# A nanobody against a barrier-to-autointegration factor-like protein

A surface that mixes charged side chains with exposed rings poses an awkward chemical problem: a binder has to cover the nonpolar parts while compensating every polar group that it strips of water. The site here, on a barrier-to-autointegration factor-like protein from Eupercaria, is such a surface. It is mostly helical, with lysines, glutamates and histidines alongside a tryptophan from the N-terminal loop.

All the structures and binding outcomes that follow are computed, and none has been measured.

Target sequence: MWTMTKKHRDFVSEPMGHKSVRDLPGIGDVLGRKLGSQGFNKASDLLAKFLQLTQDHERFIEWLKVNVGANAHKAKLCTQCLQDWCDNNL

Starting nanobody: AVQLQASGGGFVQPGGSLRLSCAASGFTDSIVVRGWFRQAPGKEREFVSYIELDDGETYYEDSVKGRFTISRDNSKNTVYLQMNSLRAEDTATYYCAAEDERSTTLNFFDYWGQGTQVTVSS

The two are predicted to dock like this:
Amino acid sequence: MWTMTKKHRDFVSEPMGHKSVRDLPGIGDVLGRKLGSQGFNKASDLLAKFLQLTQDHERFIEWLKVNVGANAHKAKLCTQCLQDWCDNNL
Amino acid sequence: AVQLQASGGGFVQPGGSLRLSCAASGFTDSIVVRGWFRQAPGKEREFVSYIELDDGETYYEDSVKGRFTISRDNSKNTVYLQMNSLRAEDTATYYCAAEDERSTTLNFFDYWGQGTQVTVSS
């Protein structure tokens, strides 16, 4: 539908490594601090949560909205990026 | 339901400027993003710009950064695209679109306007 951002393309095209949650589209300083306070500091921590929820987009979006305070747009950006990474690397 | 009406297109010479408008009507309380896309004949529709309505953050496709500016007027429920330094490759039908906070699927833009033609030619 629409062109992904540079942040998205950079994330998907590289090994996840020790990237921060803030390297994911939709996750800036505010949401990153909230995630960190709950033990989610690295992008791989969020990937693990996404996989725990069986890559179910609606459940992961809901989790981000309810437990992290993301709006729908930001939650969907993050979810799409994790899904695209999974499609390329798993 | 939400209706979007794009206007302001036209013919302009290279280097010229145009301002597009997108008026929203209907139930808009849950709209969180407004944006612009464009489609040239024989090409796929492409992203141009969007604005997040809660904090005013703006985003642009690389090819339009520095030339196009998205803005809003909440009192008129209208979003604008100021297009400067226009080039022949900017010729397209321009569509405005909106995203509903209530959507939980990965369809980012839920509502679409008709479109307004922008033609850049000498």

Numbering is sequential along each chain and follows no antibody scheme. In the starting model, binder Phe37, Phe47, Tyr50 and Phe108 gather around target Trp2, while binder Val33, Tyr50, Glu52, Glu99 and Phe108 lie against target His73. Binder Glu52 and Glu99 form salt bridges with target Lys74 and Lys76, respectively. Each trial makes substitutions in the current lead, the best nanobody so far, and is compared with it.

## CDR3 along the target helices

In trial 1, Glu101Asp makes for a better predicted binder. The glutamate in CDR3 rests on target Asn71 and Ala72 and hydrogen-bonds to the Ala72 backbone. Aspartate gives up the packing, keeps that bond and adds a backbone hydrogen bond with target Lys65. The shorter side chain probably lets the loop settle more comfortably, and Asp101 is carried forward.

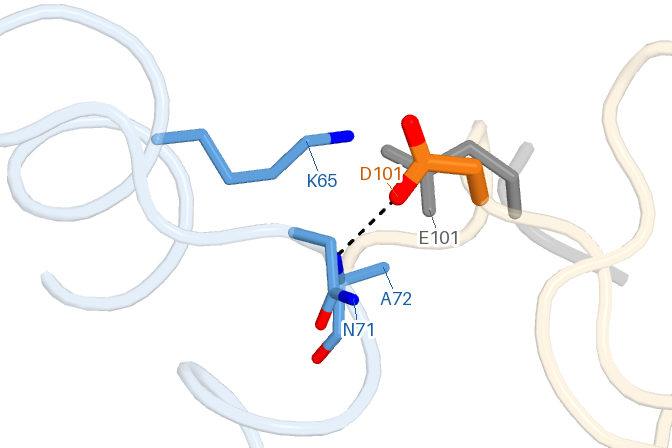
Glu101Asp is shown with the old side chain in gray, the new one in orange, and target Lys65, Asn71 and Ala72 in blue. Throughout, dashed lines are the polar contacts of just the one model drawn; the text goes by what most predictions agree on, which may be fewer bonds.

Versus the current lead, Tyr50Lys/Thr104Asp/Leu106Phe in trial 2 is predicted to bind far worse. The variant cannot be placed reliably, so only the old contacts offer clues. Binder Tyr50 lies on target Trp2 and His73, Thr104 on target Glu58 and Ile61, and Leu106 among target His57, Lys76, Thr79 and Gln80. Losing a ring, setting an acid beside a glutamate or crowding the leucine's site could each be responsible.

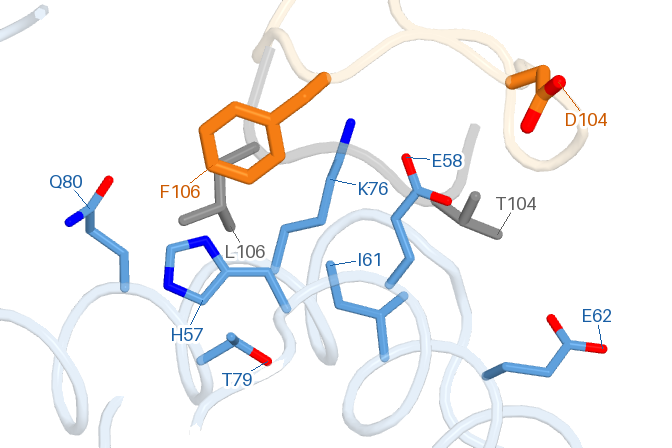
Leu106Phe and Thr104Asp are laid onto the earlier pose beside target His57, Glu58, Ile61, Lys76, Thr79 and Gln80.

By the model's reckoning, the Thr104Lys variant of trial 3 is about as good a binder as the current lead. Lysine stays against target Glu58 but forms no salt bridge, and it loses threonine's contact with target Ile61. A complementary charge seems to offer no net benefit here, so threonine stays.

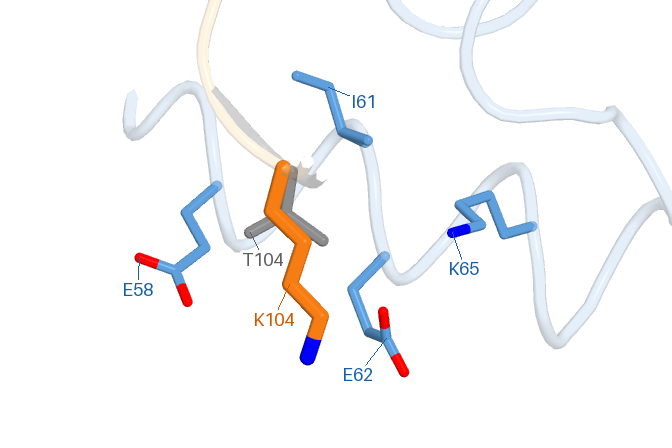
Thr104Lys is shown with target Glu58, Ile61, Glu62 and Lys65.

Under Thr104Arg/Thr105Gln/Phe108Asp, trial 4, predicted affinity moves sharply downward, and no dependable pose emerges. In the current lead, Thr105 only grazes target Ile61 and Lys76, whereas Phe108 nestles among target Trp2, His73, Lys76 and Leu77. Replacing that ring with a small, strongly hydrated acid is the likeliest cause, although its effect cannot be separated from those of the other substitutions.

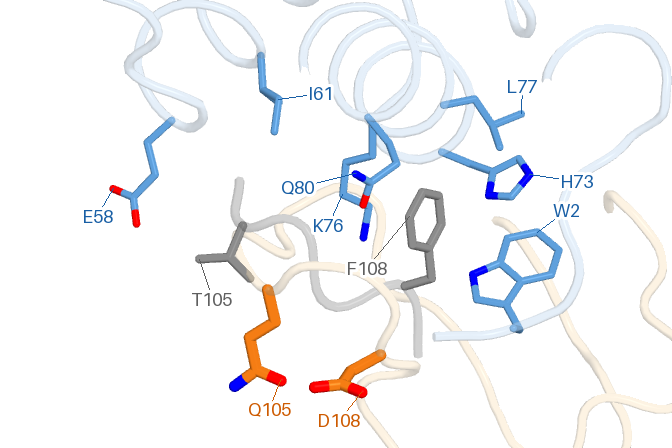
Phe108Asp and Thr105Gln are superimposed on the earlier pose with target Trp2, Ile61, His73, Lys76 and Leu77.

## CDR2 and its CDR3 neighbours

Where Glu52Phe is made, in trial 5, expected affinity falls steeply. The CDR2 glutamate leans on target His73 and pairs with target Lys74, while the phenylalanine variant has no trustworthy pose. A phenyl ring can make neither a salt bridge nor a conventional hydrogen bond, which suggests that this position needs polar chemistry.

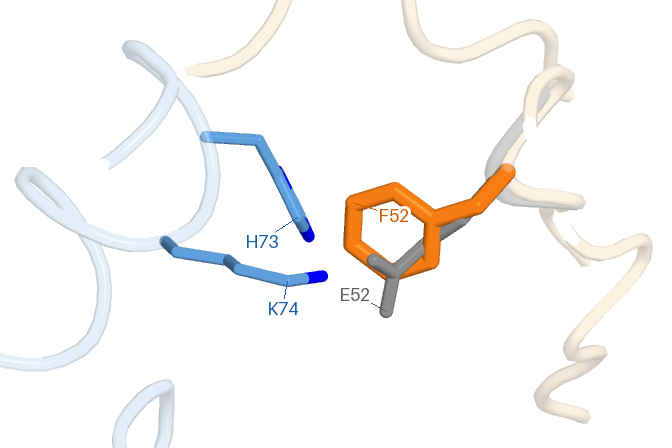
Glu52Phe is laid onto the earlier pose next to target His73 and Lys74.

In trial 6, Tyr50Arg/Glu52Phe/Ser103Ile makes for a far worse predicted binder, again without a reliable pose. Besides repeating Glu52Phe, it removes the tyrosine that hydrogen-bonds to target His73 and the serine that hydrogen-bonds to target Lys76. Since Glu52Phe is so damaging alone, the result says little about the other two positions.

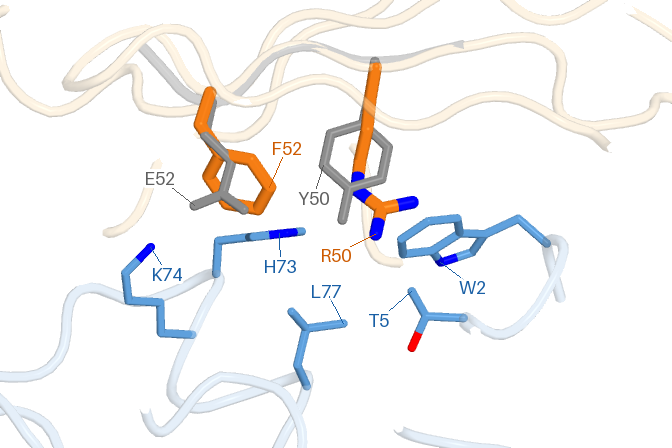
Glu52Phe and Tyr50Arg are placed on the earlier pose with target Trp2, Thr5, His73, Lys74 and Leu77.

Versus the current lead, Tyr59Phe in trial 7 is computed to bind about equally well. The CDR2 tyrosine rests against target Thr5, and phenylalanine only brushes it. Neither the hydroxyl nor the closer contact appears to matter much, and Tyr59 is retained.

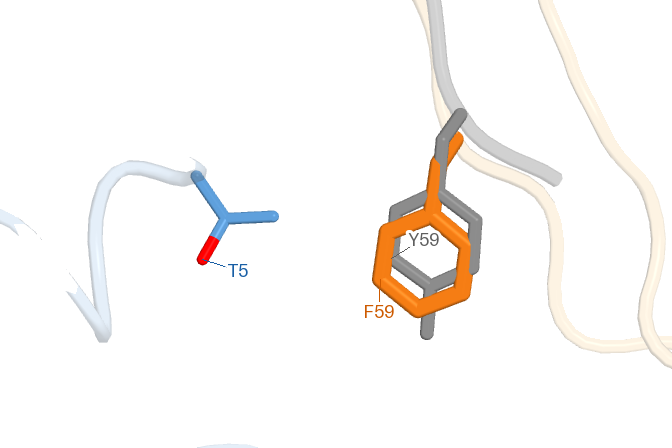
Tyr59Phe is shown beside target Thr5.

The model rates trial 8, Glu52Ser/Leu106Phe/Asn107Asp, a much weaker binder than the current lead and cannot settle on its pose. Serine cannot replace the salt bridge to target Lys74, phenylalanine may be too bulky for the leucine's site, and aspartate adds charge where binder Asn107 has a backbone hydrogen bond with target Lys76. Leu106Phe has now appeared in two poor variants, but never alone, so its own cost is unknown.

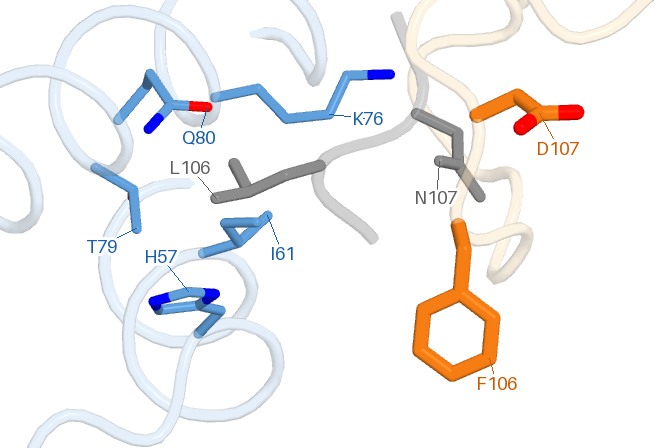
Leu106Phe and Asn107Asp are overlaid on the earlier pose with target His57, Ile61, Lys76, Thr79 and Gln80.

## The helical flank and the surroundings of target His73

Under Thr104Leu, trial 9, modelled affinity moves upward. Leucine covers target Glu58 and Ile61 as threonine does, but offers more hydrocarbon to the isoleucine and to the glutamate's aliphatic stem. Nearby, binder Asp101 gains a salt bridge with target Lys65, so the benefit may combine better packing with a small adjustment of the loop. This variant becomes the current lead.

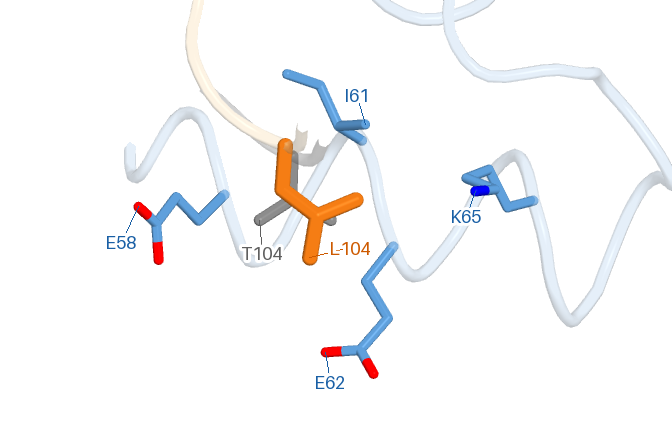
Thr104Leu is shown with target Glu58, Ile61, Glu62 and Lys65.

Where Val32Ile is made, in trial 10, predicted affinity is essentially preserved. The CDR1 valine just reaches target Asn71 and His73, and isoleucine sits more fully on both and on target Ala72. However, binder Asp54 loses its hydrogen bond to that asparagine. The gain and loss may cancel, and valine stays.

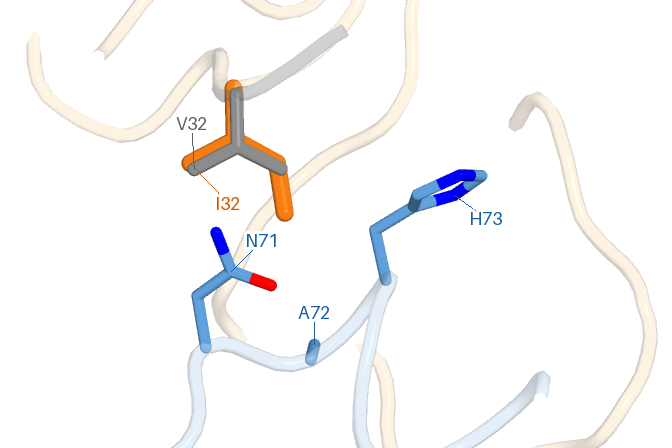
Val32Ile is shown beside target Asn71, Ala72 and His73.

In trial 11, Asp101Glu makes for a far worse binder in the prediction. The restored glutamate scarcely meets target Ala72, losing the hydrogen bond to its backbone along with the salt bridge and backbone hydrogen bond to target Lys65. The charge is identical, so, as in trial 1, side-chain length appears to be what counts.

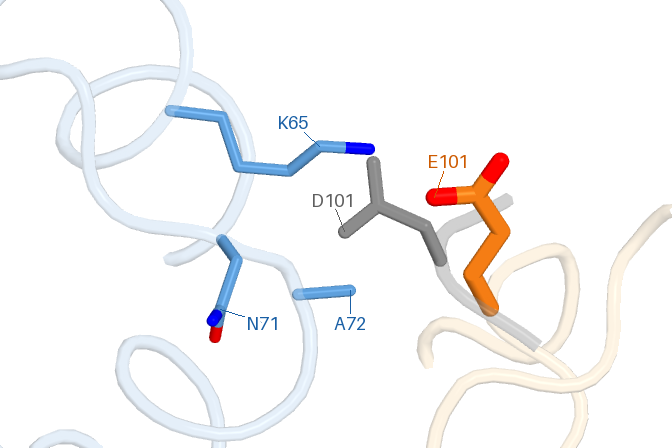
Asp101Glu is shown with target Lys65, Asn71 and Ala72.

Versus the current lead, Glu99Ile in trial 12 is expected to bind far worse. Isoleucine still lies against target His73, but lacks the glutamate's hydrogen bond to that ring and its salt bridge to target Lys76. Binder Phe108 also loses contact with the histidine. New backbone hydrogen bonds from binder Thr105 and Phe108 to the lysine, and contact between binder Leu106 and target Ile61, apparently cannot make up for a carboxylate that engages both target side chains.

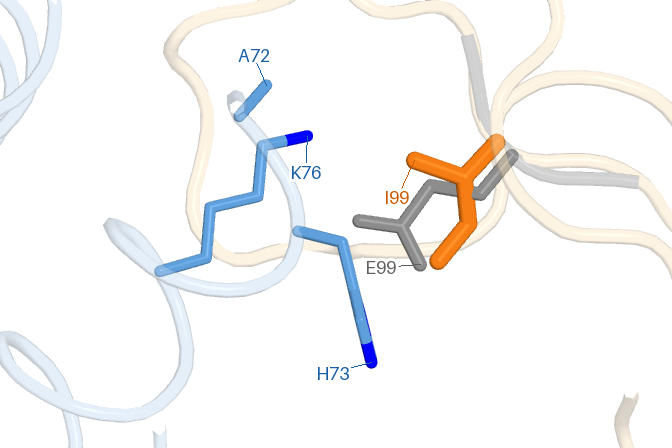
Glu99Ile is shown with target Ala72, His73 and Lys76.

## The aromatic patch and the rim at target Lys74

By the model's reckoning, the Glu52Asp/Ser103Asn/Phe108Tyr variant of trial 13 is a stronger binder than the current lead. Binder Asp52 keeps the salt bridge to target Lys74 and trades packing on target His73 for a hydrogen bond to target Asn71. Binder Ser103, by now only skimming the surface, gives way to an asparagine with a backbone hydrogen bond to target Lys76. Binder Tyr108 retains the phenylalanine's contacts, reaches target Thr3 and hydrogen-bonds to the backbone of target Lys76.

Elsewhere, binder Asp55 gains a salt bridge to target Lys74, while binder Val32 and Leu104 settle against target Asn71 and Lys65, respectively. No single substitution can take the credit, and all three are carried forward.

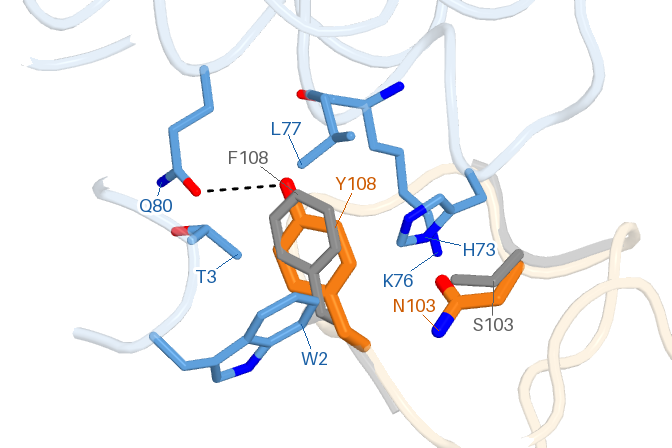
Phe108Tyr and Ser103Asn are shown with target Trp2, Thr3, His73, Lys76, Leu77 and Gln80.

Under Glu57Asp, trial 14, computed affinity hardly moves. Either acid at this CDR2 position makes only glancing contact with target Lys74, which probably explains why length matters so much less here than at binder position 101. The current lead keeps its glutamate.

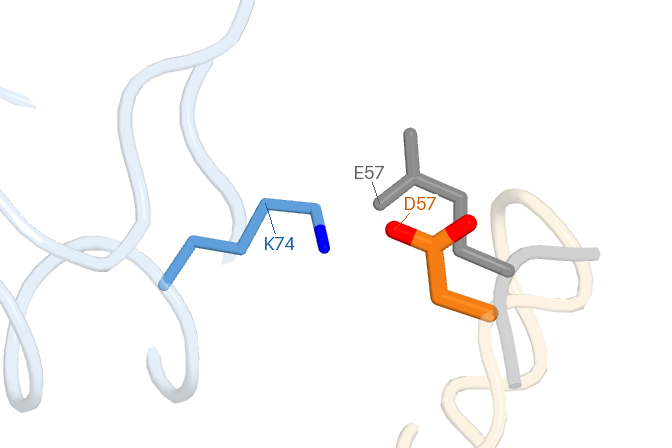
Glu57Asp is shown beside target Lys74.

Where Tyr108Thr is made, in trial 15, predicted affinity drops. Threonine is left with a faint contact to target Lys76, giving up the ring's hydrogen bond and its broad packing from target Trp2 to Leu77. Binder Asn107 loses its backbone hydrogen bond to that lysine and meets target Met1, while binder Thr105 picks up such a bond and binder Glu57 pairs with target Lys74. These adjustments seem a poor substitute for the ring.

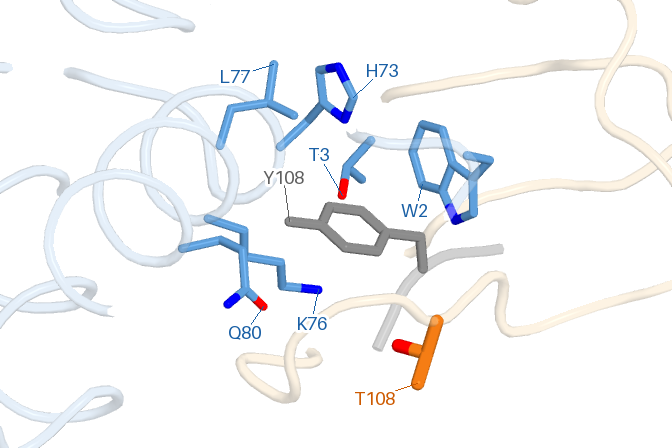
Tyr108Thr is shown among target Trp2, Thr3, His73, Lys76, Leu77 and Gln80.

In trial 16, Asp55Trp makes for a far worse modelled binder, with no credible pose. The CDR2 aspartate forms a salt bridge with target Lys74, which tryptophan cannot do. The lost charge, the bulk of the indole or a change in loop shape could each contribute.

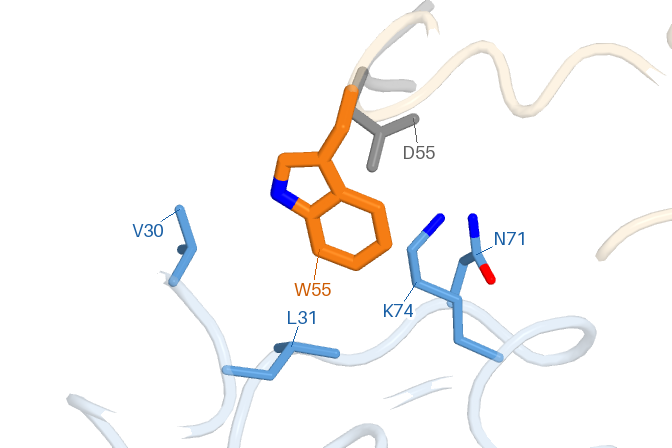
Asp55Trp is laid onto the earlier pose near target Val30, Leu31, Asn71 and Lys74.

Versus the current lead, Val33Thr/Asp52Tyr/Tyr108Phe in trial 17 is predicted to bind worse. Binder Thr33 touches target His73 as valine does. Binder Tyr52 spreads over target Asn71, His73 and Lys74 and hydrogen-bonds to the histidine, but forfeits the aspartate's salt bridge and its bond to the asparagine. Binder Phe108 loses target Trp2 and Thr3 and the bond to the backbone of target Lys76.

In return, binder Glu57 pairs with target Lys74, binder Thr105 gains a backbone hydrogen bond with target Lys76, and binder Phe109 meets target His73. The losses presumably outweigh these gains, though they cannot be apportioned among the substitutions.

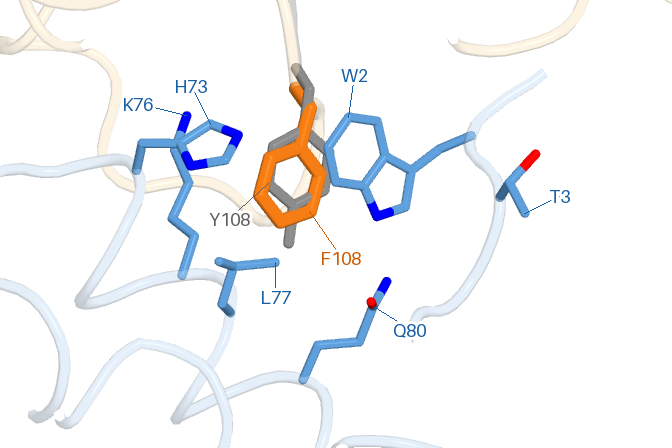
Tyr108Phe is shown with target Trp2, Thr3, His73, Lys76, Leu77 and Gln80.

## The interface as a whole

The best design overall is that of trial 13. It carries Glu52Asp/Glu101Asp/Ser103Asn/Thr104Leu/Phe108Tyr and is predicted to bind far better than the start, with a confidently modelled interface.

Final nanobody: AVQLQASGGGFVQPGGSLRLSCAASGFTDSIVVRGWFRQAPGKEREFVSYIDLDDGETYYEDSVKGRFTISRDNSKNTVYLQMNSLRAEDTATYYCAAEDDRNLTLNYFDYWGQGTQVTVSS

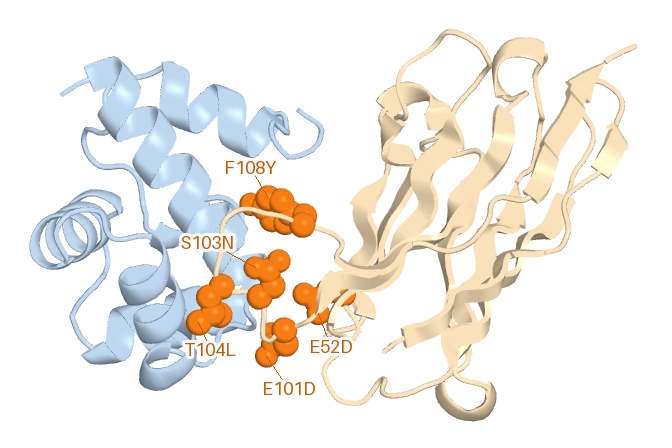
The whole final complex is shown with the target in pale blue, the binder in pale orange and the side chains that differ from the start as orange spheres.

The predictions favor a binder that meets the target's lysines with well-placed acids: Asp52 and Asp55 for target Lys74, Glu99 for target Lys76 and His73, and Asp101 for target Lys65. At binder position 101, the shorter acid is clearly preferred.

They also favor a large aromatic residue at binder position 108, where tyrosine spans target Trp2, His73 and Leu77, and a nonpolar leucine at 104 against target Ile61. Binder Tyr50 and Leu106 look worth keeping for their contacts, although they are changed only in combination with other residues. Framework Phe37 and Phe47 of the binder help cover target Trp2 and remain untested. Conservative substitutions at binder positions 32, 57 and 59 make little predicted difference.

On this evidence, the things to avoid are hydrophobic replacements for the binder's acids at 52, 55 and 99, a longer acid at 101 and a small side chain at 108. In these models, contacts gained elsewhere do not repay the loss of the central salt bridge or aromatic ring.